# Side-chain replacements in a minibinder against a DUF3189 family protein

A glycine, which has no side chain to cover the backbone, lay in the middle of a helix at the binding site of the target, a DUF3189 family protein from Eubacteriales. Around it were leucine, methionine and tyrosine side chains, bordered by charged residues and a polar loop.

Target sequence: MKVIYCGYRGTYGAYLMAALHAGVYKGDRLPNNQLIKGHFEMCRLYGEQYGNLIYVGVDEELREIYALGCKRFFSVIQRAQTHMNRIFKLDEELYHIDVGRIEGVLPRVIGFLLAHGVNSRFCEKLFYYWFGHKYRCLAKAVNEEKQRLKEARQSNKER

Starting sequence of the 82-residue minibinder: SEEEKLRLARELAERVLKAFREGDIEELKRLYARIIRLFKAADGDSDYGYLLAFMLRFLNAVLFNGMDPKEVAKYFERAMFQ

Predicted complex (target, then binder):
């Protein structure tokens, strides 16, 4: 099974939730400033890519965890990737999670400003604010998705 | 010790940066294999564990996500070495 966190750009919220799922951050504690800056630089690195899976890591159940930028087309991307797996007869199950409702609008603003050459220090300050504001909410959402995956696995075993 | 582990992580980061700058894919693969083993053995709450996980994410950018190592080098340097 592949777990795919889908956001507008595949970075910011989607990558953060994927990193939380893979155990890179502990959801109860905000990472130190160096790690937050590292996430910002990673967002800058990937910020111009859409539609490609970004490999993030592996969870405790050895599921591969990805982030994906789908803009506003979550349902379209979900159906397309599921359909391609059937066409190519891949047995790999895909589990898509829509991050767009949770991450808020600030990541879109930050990404837009960076793409148009706005001062990166200002964008970094906005990013620190967003990260600090959303981290616990996103971490809670990841724990809920991990619980849903455990329940789905248990249901399949009973069948 | 924790100080010795942090020193190792910094040395690995320097080797990773050099390999990115040189575009040395085989060295990046070797570093990935070494760092993933160290990460799996590390305490996930430690600064050491966080630095290893952090290097793995930038290594993933080249090795799994198809990015140009010389481009990744710029962002990795800003993140790790300011």
């Amino acid at each position: 099974m592949k777990v795919i966190y889908c956001g507008y750009r595949g970075t910011y919220g989607a990558y953060l939730m994927a990193a939380l799922h893979a155990g890179v951050y502990k959801g109860d504690r905000l990472p130190n400033n160096q790690l937050i800056k590292g996430h910002f630089e990673m967002c800058r690195l990937y910020g111009e890519q859409y539609g490609n899976l970004i490999y993030v890591g592996v969870d405790e159940e050895l599921r591969e965890i990805y982030a994906l930028g789908c803009k506003r087309f979550f349902s379209v991307i979900q159906r397309a990737q599921t359909h391609m797996n059937r066409i190519f007869k891949l047995d790999e199950e895909l589990y898509h999670i829509d991050v767009g409702r949770i991450e808020g609008v600030l990541p879109r603003v930050i990404g837009f400003l960076l793409a148009h050459g706005v001062n990166s220090r200002f964008c970094e300050k906005l990013f620190y604010y967003w990260f600090g504001h959303k981290y616990r909410c996103l971490a809670k959402a990841v724990n809920e998705e991990k619980q849903r995956l455990k329940e789905a696995r248990q249901s399949n075993k009973e069948r | 010790s924790e100080e010795e582990k942090l020193r190792l992580a910094r040395e690995l980061a320097e080797r990773v940066l050099k390999a990115f700058r040189e575009g040395d894919i085989e060295e990046l693969k070797r570093l990935y294999a070494r760092i993933i083993r160290l990460f799996k053995a590390a305490d996930g709450d430690s600064d050491y564990g966080y630095l290893l996980a952090f290097m793995l994410r930038f290594l993933n950018a080249v090795l799994f996500n198809g990015m140009d190592p010389k481009e990744v080098a710029k962002y990795f340097e800003r993140a790790m070495f300011q």

All structures were computed, and calculation rather than experiment decided whether a replacement strengthened binding, weakened it or left it unchanged. The binder met the target mainly through helix 3, helix 4 and the loop between them. Each mutant was compared with the template, the best design at that point.

## Lysine in place of Met67

Lysine in place of Met67 gave a predicted gain. From the loop between helices 3 and 4, the methionine had rested on target Leu45 and Tyr46. Lysine kept the Tyr46 contact and added a hydrogen bond to target Gln49, while binder Glu71 took up Leu45 and binder Asn60 lost its packing on target Tyr55. A long aliphatic chain with a polar tip probably suited this boundary between nonpolar and polar surface. The mutant became the template.

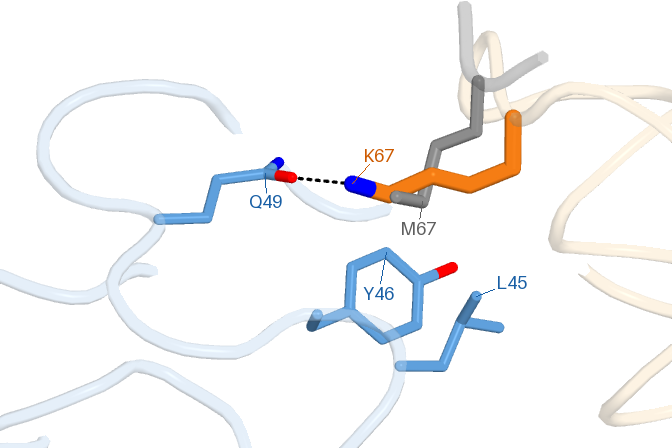
Lysine (orange) in place of Met67 (gray), with target Leu45, Tyr46 and Gln49 in blue. Dashes in these pictures mark polar contacts in a single prediction; the text follows the consensus of the predictions, so the two can differ.

## Arginine in place of Phe39

Predicted binding was essentially unchanged with arginine in place of Phe39, in helix 2. The phenylalanine had lain against target Gly23, Val24 and Lys26, with a backbone hydrogen bond to Lys26, whereas arginine only grazed Gly23 and Val24. Binder Arg57 also lost hydrogen bonds to target Tyr25 and His39. These contacts apparently contributed little, and the template kept Phe39.

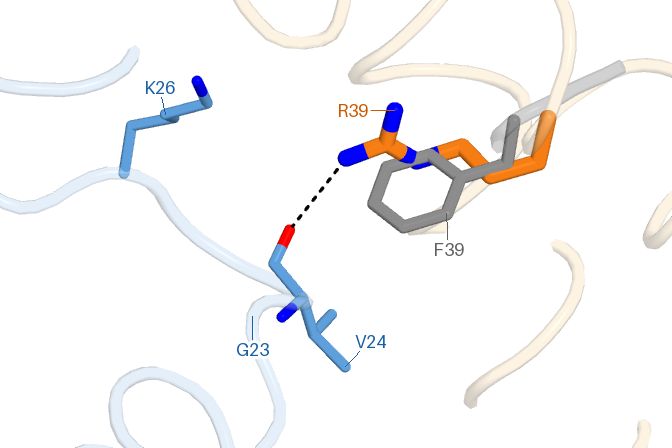
Arginine in place of Phe39, with target Gly23, Val24 and Lys26.

## Valine in place of Lys67

Valine in place of Lys67 was disfavored by the calculation. The short, branched side chain touched target Leu45 but gave up Tyr46 and the hydrogen bond to Gln49, and binder Glu71 lost its contact with Leu45. Together with the methionine result, this suggested that reach and a polar end mattered more here than hydrophobicity. Lys67 was retained.

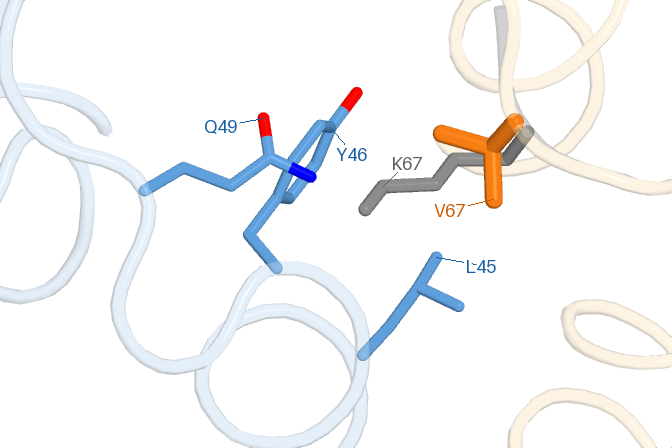
Valine in place of Lys67, with target Leu45, Tyr46 and Gln49.

## Glutamate in place of Tyr50

The calculation favored glutamate in place of Tyr50, in helix 3. The tyrosine had packed against target Tyr25, Pro31 and Leu35. Glutamate kept only the Leu35 contact but formed a salt bridge with target Arg29, which may have outweighed the lost aromatic packing. Glu50 joined Lys67 in the template.

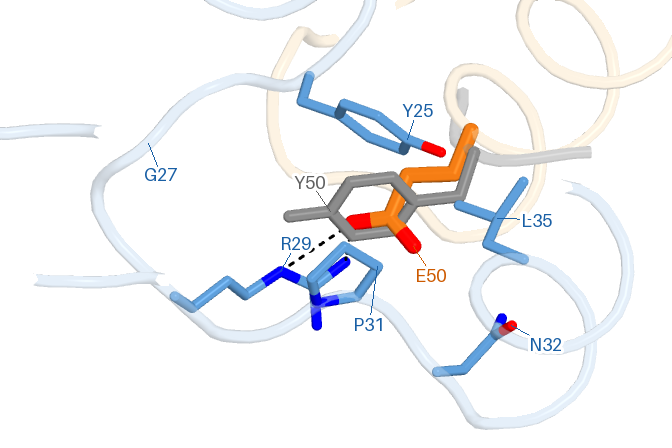
Glutamate in place of Tyr50, with target residues including Tyr25, Arg29, Pro31 and Leu35.

## Asparagine in place of Phe54

Asparagine in place of Phe54 produced a large predicted gain. The ring at this helix 3 position had covered target Leu35 and Gly38. Asparagine still met Leu35 and also hydrogen-bonded to the backbone of target Gln34. Nearby, binder Arg57 left target Val24 and settled against Gly38, binder Glu50 gained contact with target Pro31 and Asn32, and a backbone hydrogen bond between binder Arg78 and target Lys37 disappeared. The smaller, polar side chain plausibly let helix 3 fit better against the target helix. Asn54 was carried forward.

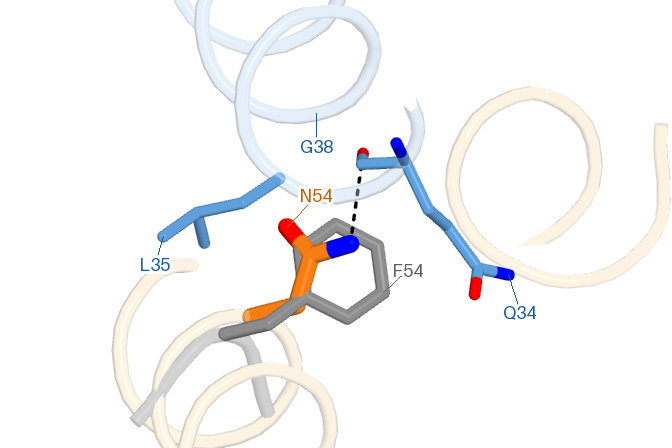
Asparagine in place of Phe54, with target Gln34, Leu35 and Gly38.

## Glutamate in place of Arg57

Glutamate in place of Arg57 caused a large predicted loss. From helix 3, the arginine had lain across target Tyr15, Gly38, His39 and Met42, hydrogen-bonding to Tyr25 and to the backbone of Leu35 and Gly38. Glutamate touched Tyr15, Val24, Tyr25 and Met42 and kept the Tyr25 bond, but lost those to the backbone. Binder Asn54 also lost its bond to target Gln34, and new contacts, including a salt bridge from binder Asp47 to target Arg29, did not compensate. A carboxylate was probably ill suited to a position near backbone carbonyl oxygens. The template kept Arg57.

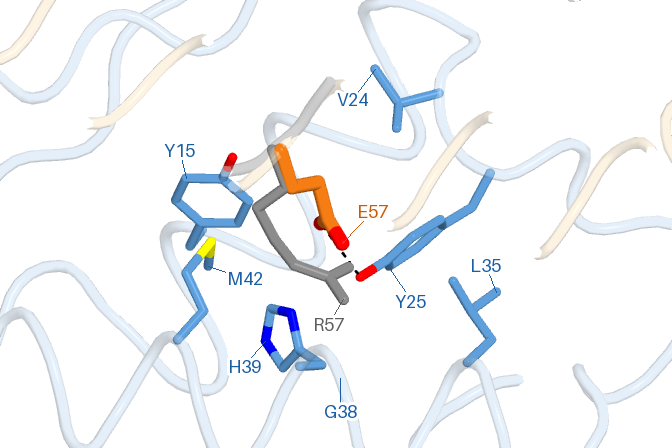
Glutamate in place of Arg57, with target residues including Tyr15, Tyr25, Leu35, Gly38 and Met42.

## Methionine in place of Arg57

Methionine in place of Arg57 was neutral in the calculation. It packed against target Tyr15, Tyr25 and Gly38 without any of the arginine's hydrogen bonds, while binder Ala53 gained contact with target Leu35. Those bonds and the positive charge therefore seemed dispensable, which pointed to negative charge as the likelier problem with glutamate. The template was unchanged.

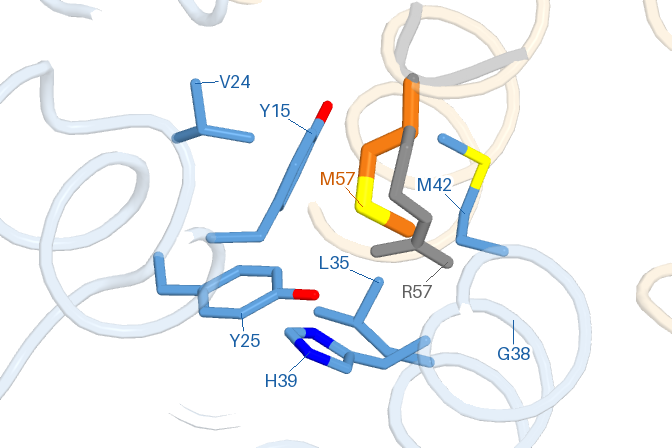
Methionine in place of Arg57, with target residues including Tyr15, Tyr25 and Gly38.

## Tyrosine in place of Asp45

Tyrosine in place of Asp45, in the loop before helix 3, brought neither a predicted gain nor a loss. The aspartate had sat near the like charge of target Asp28 and made a backbone hydrogen bond to Arg29. Tyrosine preserved that bond, hydrogen-bonded to Asp28 and lay against Lys26, Asp28 and Arg29. The richer contacts did not explain the flat result, and Asp45 stayed.

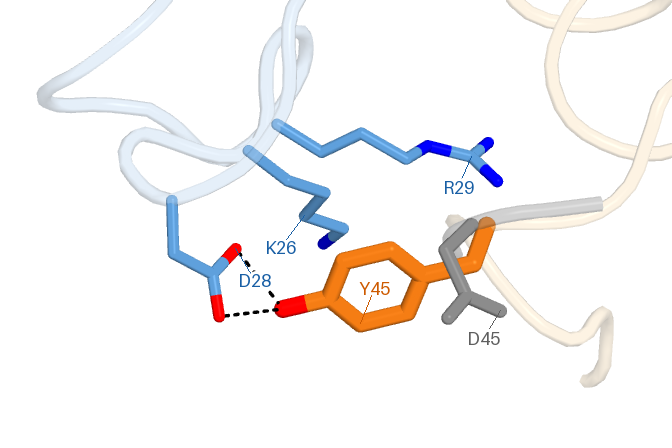
Tyrosine in place of Asp45, with target Lys26, Asp28 and Arg29.

## Proline in place of Ala53

The calculation was indifferent to proline in place of Ala53, in helix 3. Alanine had only brushed target Val24 and Leu35, whereas proline packed against Leu35. Binder Gly49 gained a backbone hydrogen bond to target Asn32 as binder Asp47 lost its bond there, and binder Glu50 lost contact with target Pro31. The added packing may have offset these losses and proline's usual cost in a helix. The replacement was not kept.

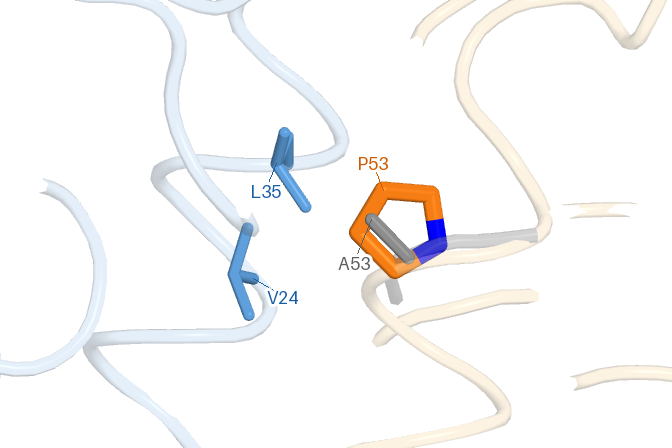
Proline in place of Ala53, with target Val24 and Leu35.

## Asparagine in place of Asp45

Asparagine in place of Asp45 left predicted binding about where it was. The amide exchanged the like-charge pairing with target Asp28 for a hydrogen bond, touched Lys26 and Arg29, and kept the backbone bond to Arg29. Any repulsion was presumably weak, perhaps because solvent screened it. Asp45 remained in the template.

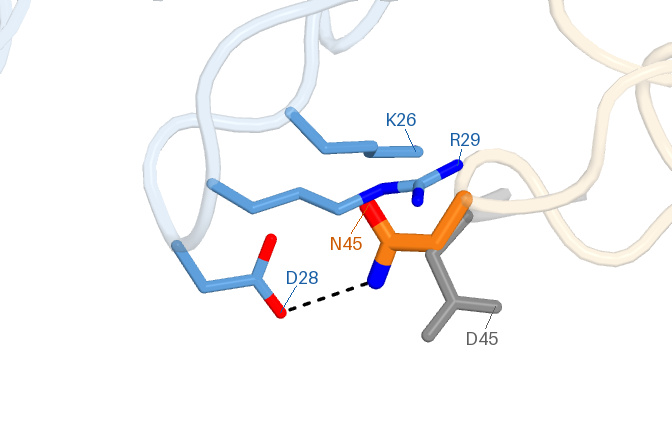
Asparagine in place of Asp45, with target Lys26, Asp28 and Arg29.

## Tyrosine in place of Gly44

No appreciable change was predicted for tyrosine in place of Gly44, in the same binder loop. Glycine had scarcely reached target Lys26, while tyrosine rested on Lys26 and Asp28 and hydrogen-bonded to the latter. Extra contact with this charged target loop again appeared to be worth little, and Gly44 was retained.

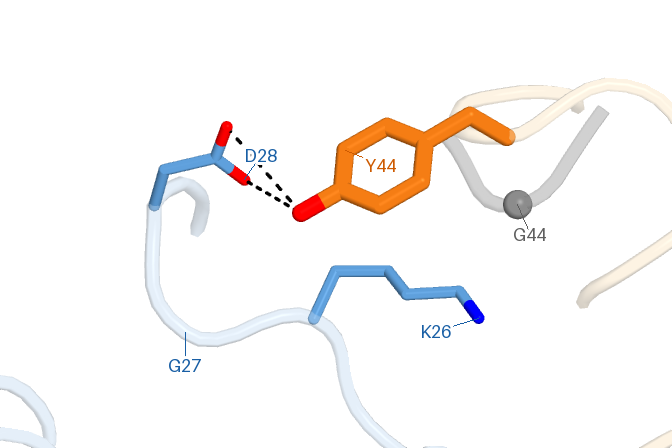
Tyrosine in place of Gly44, with target Lys26, Gly27 and Asp28.

## Glutamine in place of Arg57

With glutamine in place of Arg57, the mutant was computed to be about level with the template. Glutamine lost the arginine's bonds to the target backbone, but hydrogen-bonded to target Tyr15 and Tyr25 and packed against these rings and Met42. As with methionine, a fairly long, uncharged side chain seemed sufficient. Arg57 stayed.

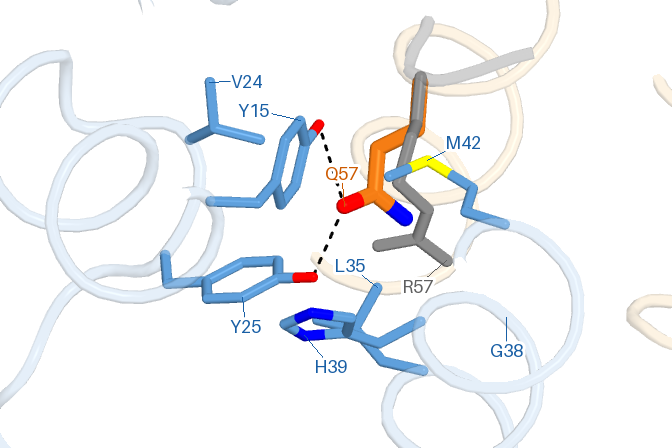
Glutamine in place of Arg57, with target residues including Tyr15, Tyr25 and Met42.

## Histidine in place of Phe58

Histidine in place of Phe58 was strongly disfavored by the calculation. From helix 3, the phenylalanine had packed against target Gly38, Glu41 and Met42. The mutant could not be placed reliably on the target, so its contacts were unknown. A smaller, more polar ring may have been a poor cover for the surface beside the glycine and methionine. The template kept Phe58.

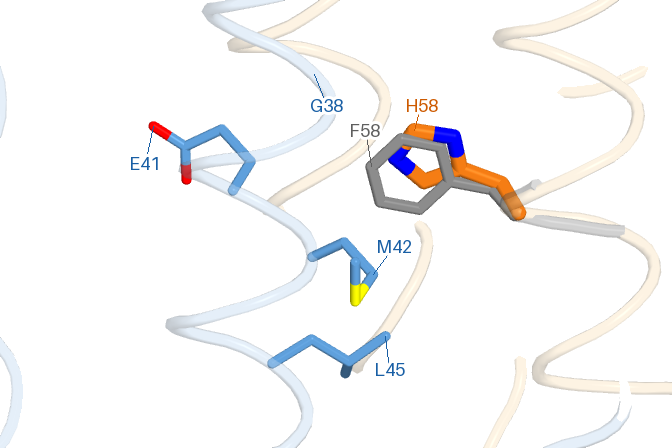
Histidine in place of Phe58, laid onto the template's pose, with target Gly38, Glu41, Met42 and Leu45.

## Tryptophan in place of Asp45

Tryptophan in place of Asp45 made little difference to predicted binding. It removed the charge near target Asp28 and reached Lys26 and Leu35, but the backbone bond to Arg29 was lost, as was the packing of binder Asn60 on target Tyr55. The position seemed insensitive to both size and charge, and Asp45 was kept.

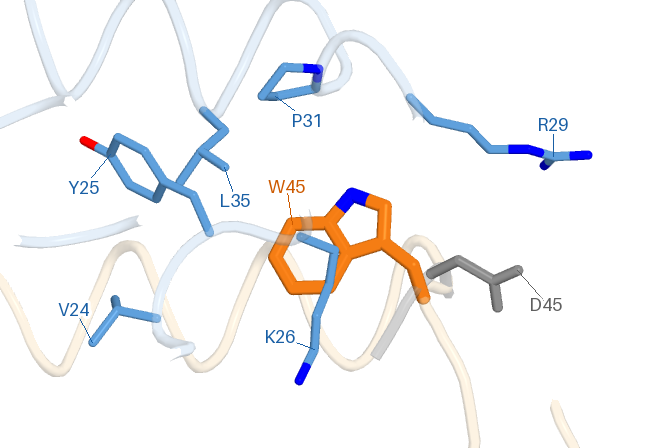
Tryptophan in place of Asp45, with target residues including Lys26, Arg29 and Leu35.

## Tyrosine in place of Glu50

Tyrosine in place of Glu50, a return to the starting residue, was neither favored nor disfavored. In this template the glutamate no longer paired with target Arg29; it packed against Pro31, Asn32 and Leu35 and hydrogen-bonded to the side chain and backbone of Asn32. Tyrosine reproduced the packing without the bonds. Glutamate's earlier advantage may thus have depended on the arrangement that preceded Asn54. Glu50 remained.

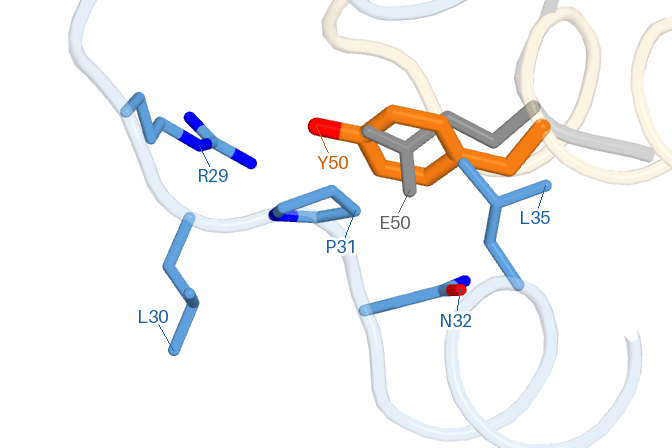
Tyrosine in place of Glu50, with target residues including Arg29, Pro31, Asn32 and Leu35.

## The final design and the preferences of the site

The best design carried glutamate in place of Tyr50, asparagine in place of Phe54 and lysine in place of Met67. It showed a large predicted gain over the start, and its interface was modelled with confidence.

Final sequence: SEEEKLRLARELAERVLKAFREGDIEELKRLYARIIRLFKAADGDSDYGELLANMLRFLNAVLFNGKDPKEVAKYFERAMFQ

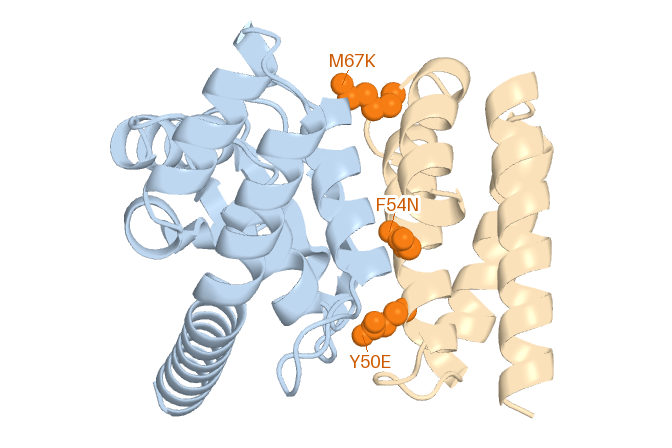
The final complex, with the target in pale blue, the binder in pale orange and the side chains that differ from the start as orange spheres.

The predictions favored a binder whose helix 3 fitted closely around target Gly38. That meant a small amide at binder position 54 to bond with the target backbone, a nonpolar aromatic ring at 58, and a long positive or neutral side chain at 57. At binder position 67 they favored a long chain with a polar tip, spanning target Tyr46 and Gln49. Once Asn54 was present, glutamate and tyrosine served about equally at 50. Binder Asn60, Phe64 and Asn65 engaged the target strand around Tyr55, and helix 4 covered target Glu41 and Leu45, although these binder positions were not varied.

Replacements at binder positions 39, 44, 45 and 53 made little predicted difference, even when they added contacts. The choices to avoid, by these calculations, were a bulky ring at 54, a negative charge at 57, a polar ring at 58 and a short, branched side chain at 67.